# A minibinder on the helical face of an anti-sigma factor antagonist

The starting design, a 79-residue minibinder, lay with two helices and part of a β-sheet against a largely helical face of an anti-sigma factor antagonist from Anaerotignum. Structures and binding effects throughout are a model's plausible estimates, not measurements.

Target sequence: MELKFLKRNRTLIIKIDGEIDHHTCEVLRGETDRAFEKMGGKNIIFRMGGVSFMDSSGIGAIIGRYKNIQRLGGRIAVAEANERVEQIFRLSAMQSLIPSFPNIDLALEYVEGGKN

Starting binder: MKKIEFKVTEEQFQKFMKLVLKKFVKENKDAKSFDKIFDNVFHFFVNPDGTVTVYFEYDDDDEEAVEMVEILEKIKKEN

Predicted complex (target, then binder):
């Protein structure tokens, strides 16, 4: 699993490539939390087009970051989800908490346009 | 320590997840609580036939885990 971080305005963009599972999930949580603390901001976008596999640990890591952002009054979104990610999101009812967008520009418009 | 496994339909699992997420979000659980539950207590994977295997590993005094198991048991009995 590889992670890349980019800050744009008040949004931390996290590009995830590879597998999100029980072994890699601690790295995802730790690096995301560290990057958000260091770079600041209010919102998170996960770019998930390169995610090849995700299990329950991955879902939990994303929900945990949703709770962190919710407490700050920010927004969270997913961008560029592939068929695998879309399937697991639908199955786990993640769309009830976190909207998914086909590209980063739409995700940015959502997270930065709101005042929540 | 208890270990329990369910095999459920995709629809049953979606109903379960909707109820669990709605409850935990309304109870204002923090990120660490979700990390613990989804990393240590609750696991799922999609079987080749489209069903979902759900696995729980928890101690008897873990009230959240017990509640999750009870929710899924009720859903499975309804169908």
């Amino acid at each position: 699993m590889e992670l890349k971080f980019l800050k744009r305005n008040r949004t931390l963009i996290i590009k995830i490539d590879g597998e999100i599972d029980h072994h890699t999930c601690e790295v995802l949580r730790g690096e995301t939390d560290r990057a958000f603390e260091k770079m600041g901001g209010k919102n998170i976008i996960f770019r998930m087009g390169g995610v090849s596999f995700m299990d329950s640990s991955g879902i939990g890591a994303i929900i945990g970051r949703y709770k962190n952002i919710q407490r700050l009054g920010g927004r969270i979104a997913v961008a560029e989800a592939n068929e695998r990610v879309e399937q697991i999101f639908r199955l786990s009812a993640m769309q009830s908490l976190i909207p998914s967008f086909p590209n980063i520009d739409l995700a940015l418009e959502y997270v930065e346009g709101g005042k929540n | 320590m208890k270990k329990i496994e369910f095999k459920v339909t995709e629809e049953q699992f979606q109903k379960f997840m909707k109820l669990v997420l709605k409850k935990f979000v309304k109870e204002n659980k923090d990120a660490k609580s979700f990390d613990k539950i989804f990393d240590n207590v609750f696991h799922f994977f999609v079987n080749p036939d489209g069903t979902v295997t759900v696995y729980f590993e928890y101690d008897d005094d873990d009230e959240e885990a017990v509640e999750m198991v009870e929710i899924l048991e009720k859903i499975k009995k309804e169908n």

The binder's first helix ran along the target's Leu91, Ser92, Ala93 and Leu97. Its second helix covered the target's stretch from Ser56 to Lys67, with Asp35 and the neighbouring loop's Asp39 reaching to target arginines. Its second strand met the target at Ser56.

## The second helix

The first variant changed the binder's Phe38 to Leu and gave a predicted loss. The ring had rested against the target's Ser56, Ile59, Gly60 and Ile63, with a backbone hydrogen bond to Ser56. Leucine kept only Ile59 and Gly60.

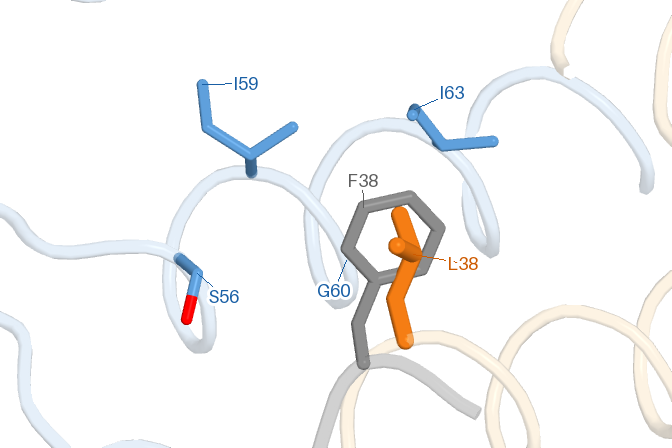
Phe38 to Leu beside Ser56, Ile59, Gly60 and Ile63, with the old side chain gray, the new one orange and target residues blue. These views use one predicted model apiece and draw its polar contacts as dashes; only those that persist from model to model count as bonds in the text.

Mutating Phe38 to Gly was predicted to be tolerated. The side-chain packing vanished, but the backbone hydrogen-bonded to the target's Ser56 and Ser57, and the binder's Phe42 settled against Ser56. Glycine may have allowed a close backbone approach that compensated for the missing ring, as leucine did not.

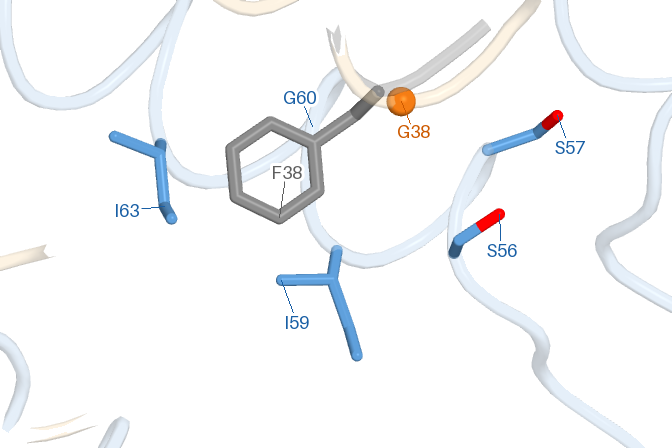
Phe38 to Gly, shown with the target's Ser56, Ser57, Ile59, Gly60 and Ile63.

Phe34 to Trp left predicted binding about the same. Phenylalanine had touched the target's Ile63 and Lys67, whereas the larger ring kept only Ile63.

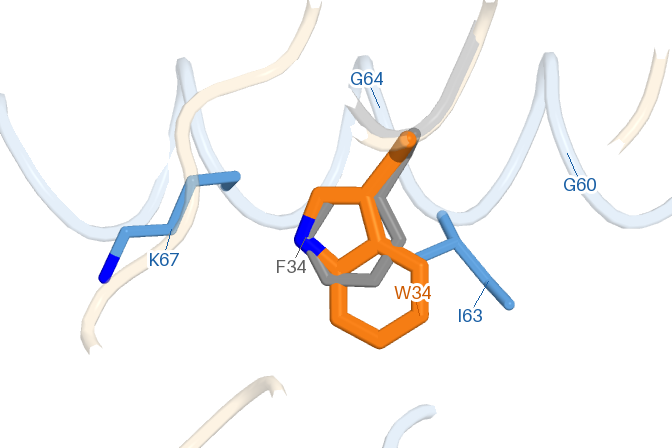
Phe34 to Trp near the target's Gly60, Ile63, Gly64 and Lys67.

Phe34 to Leu was also predicted to be tolerated. Leucine kept Lys67 instead, while the binder's Val25 took up contact with Ile63. The site appeared to accept hydrophobic side chains of quite different sizes.

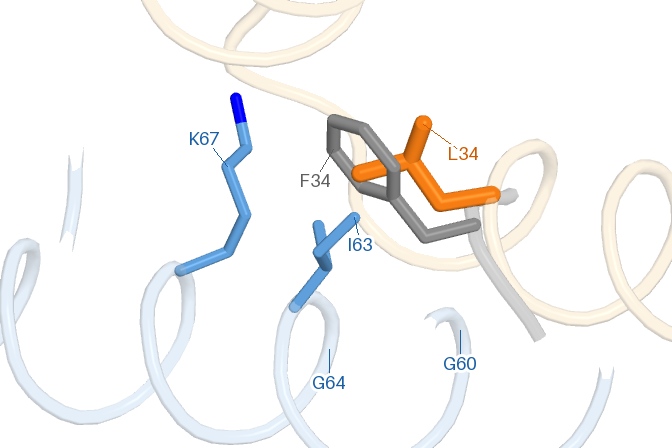
Phe34 to Leu near the target's Gly60, Ile63, Gly64 and Lys67.

## Around the target's Leu91 and Ile63

Val46 to Lys, in the binder's second strand, brought a predicted gain. Both side chains only grazed the target's Leu91, so direct contact did not explain it. Nearby, the binder's Phe44 gained contact with Leu91 and Ser92, while Phe38 and Phe42 lost backbone hydrogen bonds to Ser56, suggesting a shift in seating. This became the best design so far.

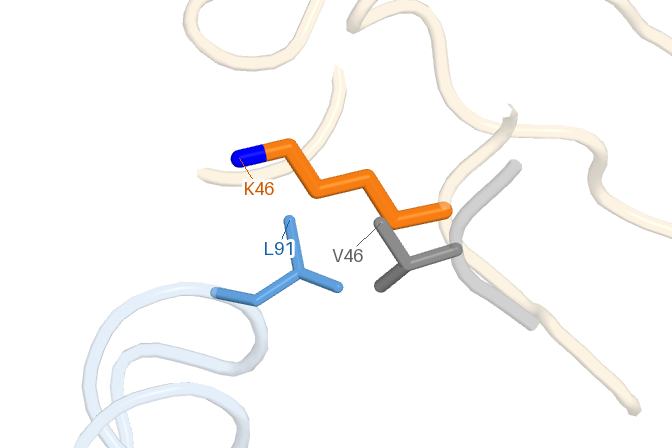
Val46 to Lys beside the target's Leu91.

Combining Phe13 to Leu with Phe34 to Ile was predicted to be advantageous. Leu13, in the first helix, lay against the target's Leu91 as the ring had. Ile34 retained Ile63 and Lys67 but dropped a contact with Gly64, and the binder's Phe44 gained a backbone hydrogen bond to Ser56. Smaller side chains may have let the surfaces settle together, though neither mutation could be credited alone. Both were carried forward with Lys46.

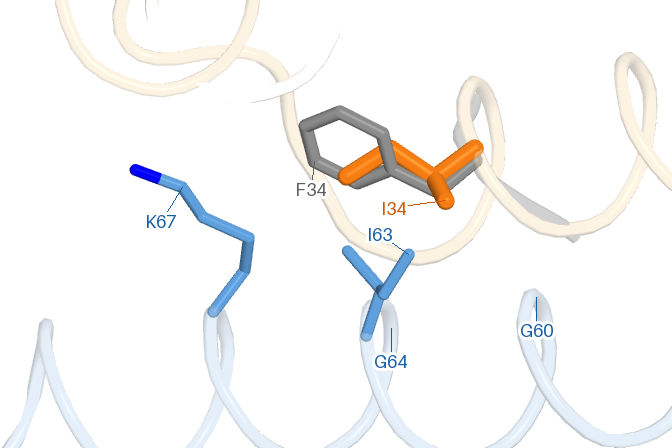
Phe34 to Ile, shown with the target's Gly60, Ile63, Gly64 and Lys67.

A variant pairing Asp35 to Pro with Val52 to Ile produced a predicted loss against this new best. Aspartate had formed salt bridges with the target's Arg29 and Arg65, whereas proline merely brushed Gly60 and Gly64. Ile52, in the third strand, leaned more fully on the target's Leu91. Losing the charge and placing proline in a helix were plausible causes, but the pair left this unresolved.

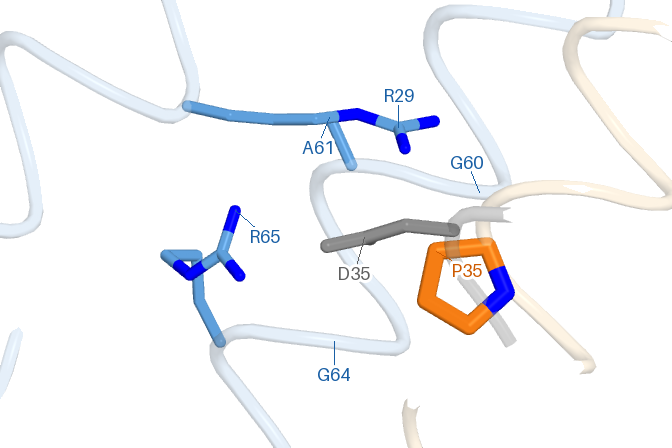
Asp35 to Pro among the target's Arg29, Gly60, Ala61, Gly64 and Arg65.

Phe44 to Leu was predicted to be severely damaging. From the second strand, the ring had reached the target's Ser56, Ile88 and Ser92, and the backbone had bonded to Ser56. Leucine retained only a faint touch on Ser56, probably lacking the reach and flat surface to fill this space.

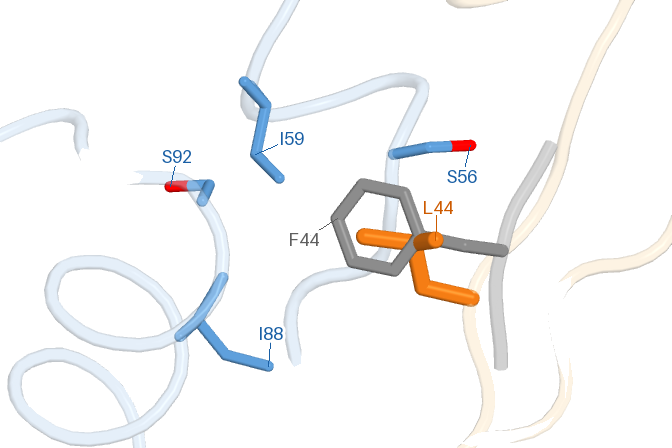
Phe44 to Leu beside the target's Ser56, Ile59, Ile88 and Ser92.

## The first helix and the polar rim

Leu21 to Arg together with Asp39 to Met gave a large predicted loss. Leucine had nestled against the target's Ile63 and Leu97, and aspartate had paired with Arg29. The variant could not be placed on the target with confidence, so its contacts were unknown. A charge facing a hydrophobic patch is often costly, but either mutation could have contributed.

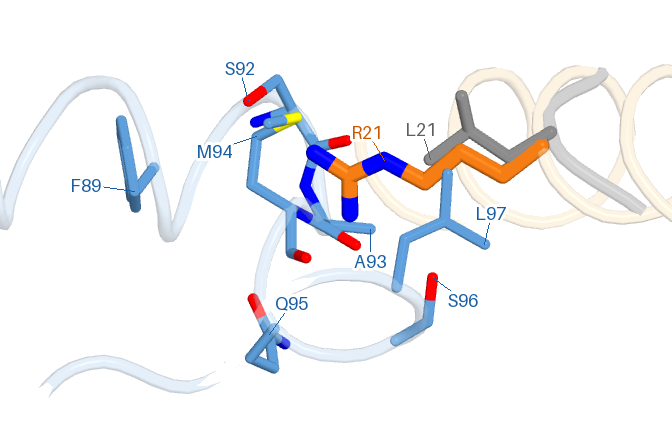
Leu21 to Arg, with the variant laid onto the earlier design's pose near target residues including Ser92, Ala93, Met94 and Leu97.

Gln14 to His with Asp39 to Asn was predicted to be tolerated. His14 preserved the hydrogen bond to the backbone of the target's Arg90, while trading packing against Arg90 and Leu91 for Ala93. Asn39 replaced the salt bridge to Arg29 with a hydrogen bond and touched the target's His22. In this pairing, the charge at position 39 seemed dispensable.

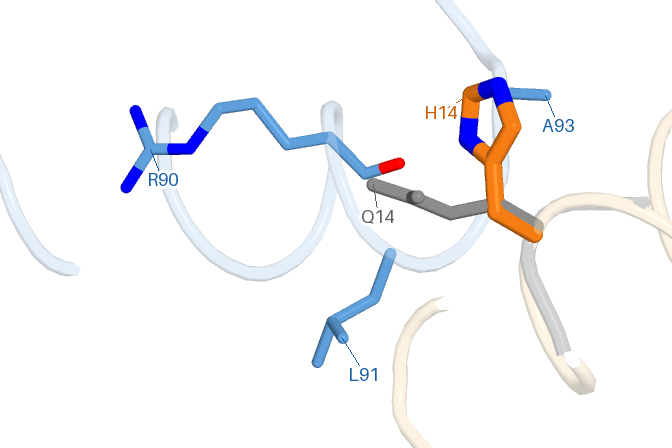
Gln14 to His beside the target's Arg90, Leu91 and Ala93.

For Asp35 to Gln, the outcome was a predicted loss. Glutamine touched the target's Arg29, Gly60 and Ala61 and hydrogen-bonded to the backbone of Ser57 and Ala61, but the salt bridges were gone. Neutral contacts apparently could not replace a carboxylate between arginines.

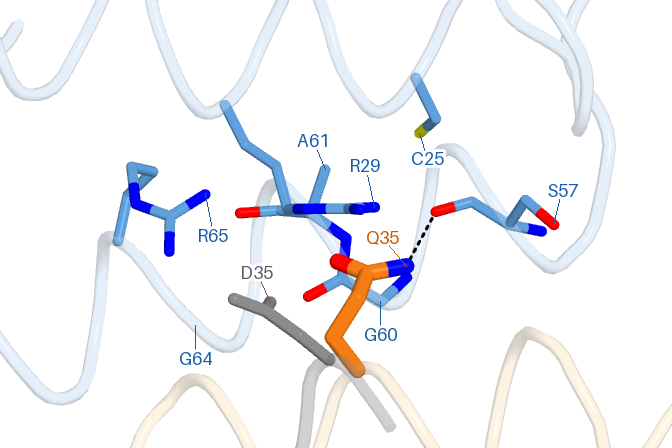
Asp35 to Gln, with target residues including Arg29, Ser57, Gly60, Ala61 and Arg65.

Lys46 to His made little predicted difference. Lysine had skimmed the target's Gln87 and Leu91, and histidine lay against Gln87 and hydrogen-bonded to it, while the binder's Leu21 slipped from Ile63 and Leu97 to Ala93. Position 46 did not seem to need a full positive charge.

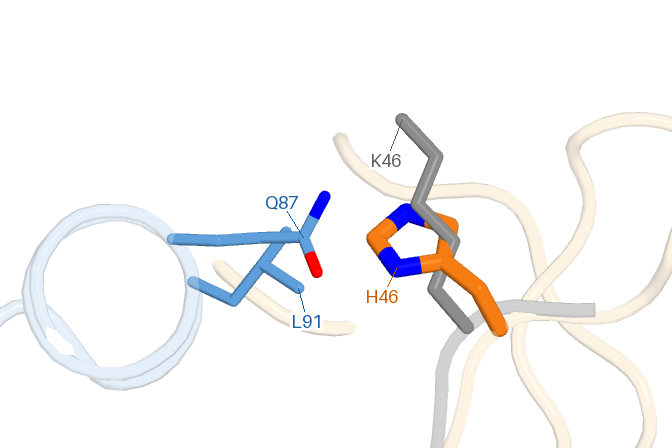
Lys46 to His near the target's Gln87 and Leu91, with the old binder laid onto the new pose.

Asp35 to Glu was predicted to be tolerated. The longer acid preserved the salt bridges to the target's Arg29 and Arg65. Since the similarly sized glutamine had fared worse, charge appeared to matter more than length.

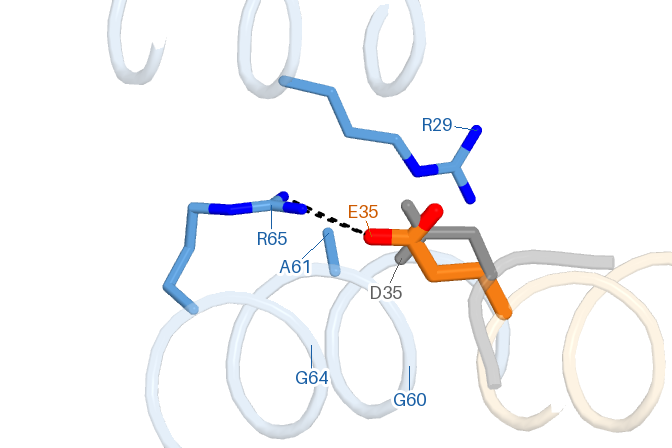
Asp35 to Glu between the target's Arg29 and Arg65, with Gly60, Ala61 and Gly64 nearby.

Shortening Leu21 to Ala caused a large predicted loss. Leucine had spanned the target's Ile63 and Leu97, but alanine made no lasting contact with the target. A methyl group presumably left this hydrophobic patch uncovered.

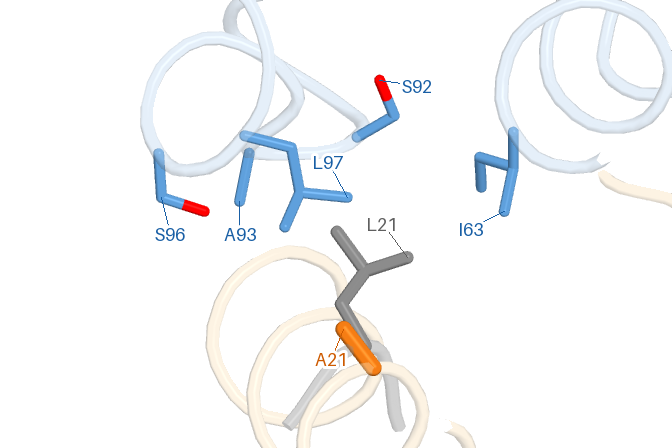
Leu21 to Ala facing the target's Ile63, Ser92, Ala93, Ser96 and Leu97.

Asp39 to Tyr was predicted to be damaging. Tyrosine gave up the salt bridge to the target's Arg29, lay against its His22 and Cys25, and hydrogen-bonded to the His22 backbone. The binder's Ala31 lost contact with Gly64. Given the earlier result with asparagine, bulk in this loop was a likelier cause than lost charge alone.

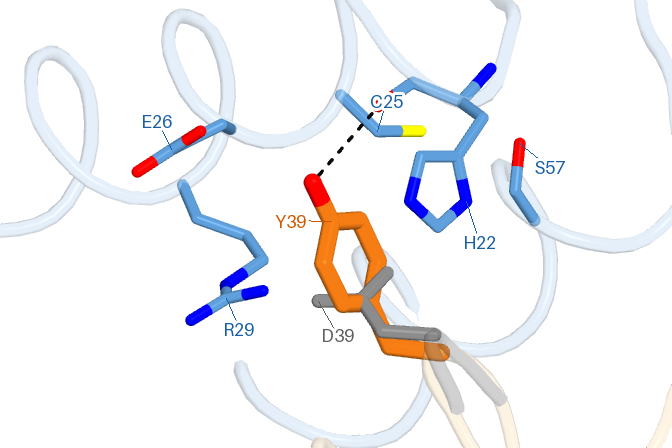
Asp39 to Tyr near the target's His22, Cys25, Glu26, Arg29 and Ser57.

## The hydrophobic patches and their borders

With Val52 to Leu, predicted binding was essentially unchanged. Leucine turned a glancing contact with the target's Leu91 into a fuller one, to no evident benefit. This hinted that proline had been the problem in the earlier Pro35 and Ile52 variant, although isoleucine was never tried alone.

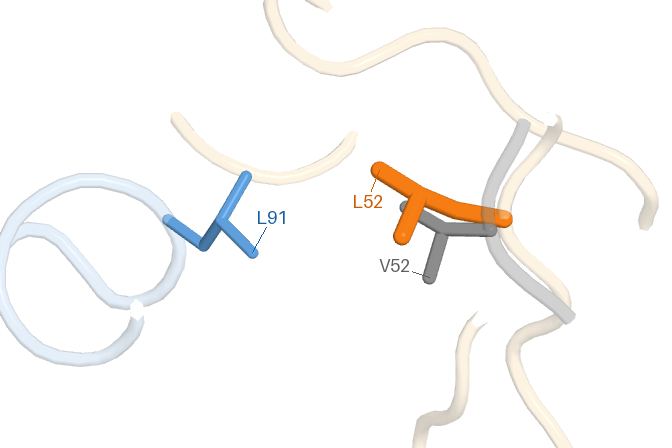
Val52 to Leu beside the target's Leu91.

Glu10 to Pro combined with Asp35 to Ala was predicted to be strongly damaging. Pro10 still touched the target's Leu91, as glutamate had, while Ala35 stayed against Arg29 without salt bridges to it or Arg65. This agreed with the other variants lacking an acid at position 35, though proline may also have disturbed the first helix.

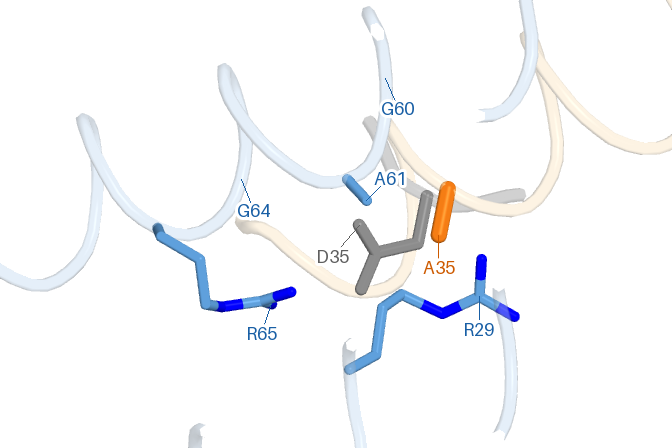
Asp35 to Ala among the target's Arg29, Gly60, Ala61, Gly64 and Arg65.

Leu21 to Tyr yielded a predicted gain. The ring kept leucine's contacts with the target's Ile63 and Leu97 and extended to Ala93, and the residue hydrogen-bonded to the backbone of Ser92. The binder's Met17 and Val25 gained contact with Ile59 and Ile63 respectively, although Asp39 lost its salt bridge. Tyrosine probably suited a hydrophobic patch edged by accessible backbone, and it was kept.

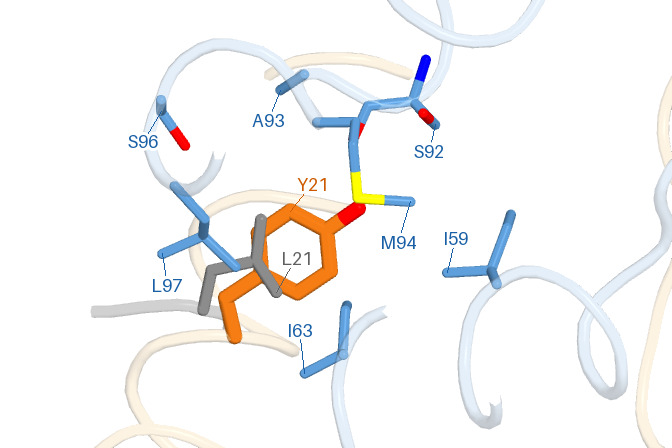
Leu21 to Tyr, with target residues including Ile59, Ile63, Ser92, Ala93 and Leu97.

## The interface as a whole

The best design overall carried Phe13 to Leu, Leu21 to Tyr, Phe34 to Ile and Val46 to Lys. It showed a large predicted gain over the start, with a confidently modelled interface.

Final binder: MKKIEFKVTEEQLQKFMKLVYKKFVKENKDAKSIDKIFDNVFHFFKNPDGTVTVYFEYDDDDEEAVEMVEILEKIKKEN

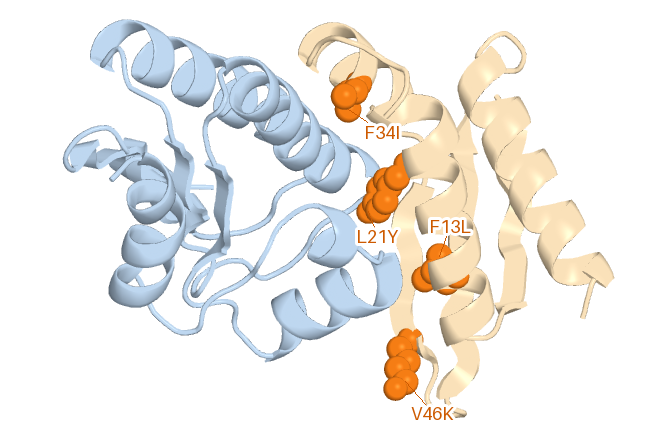
The final complex, with the target pale blue, the binder pale orange and side chains that differ from the start as orange spheres.

The predictions favored a binder anchored at positions 21, 44 and 35. Position 21 needed a large side chain over the target's Ile63, Ala93 and Leu97, with tyrosine the best tried. Position 44 preferred phenylalanine, which finally lay against the target's Ile59, Ile88, Leu91 and Ser92. Position 35 needed an acid, aspartate or glutamate, for the target's Arg29 and Arg65.

Around these anchors, the predictions favored Leu13 and Ile34 as a pair, lysine or histidine at position 46, and a small polar residue at position 39. Position 38 accepted phenylalanine or glycine, both with backbone bonding to the target's Ser56. The changes to avoid were shrinking the side chain at 21 or 44, removing the charge at 35, and placing leucine at 38 or tyrosine at 39. Arginine at 21, methionine at 39 and proline in the helices remained suspect, having appeared only in paired mutations with predicted losses.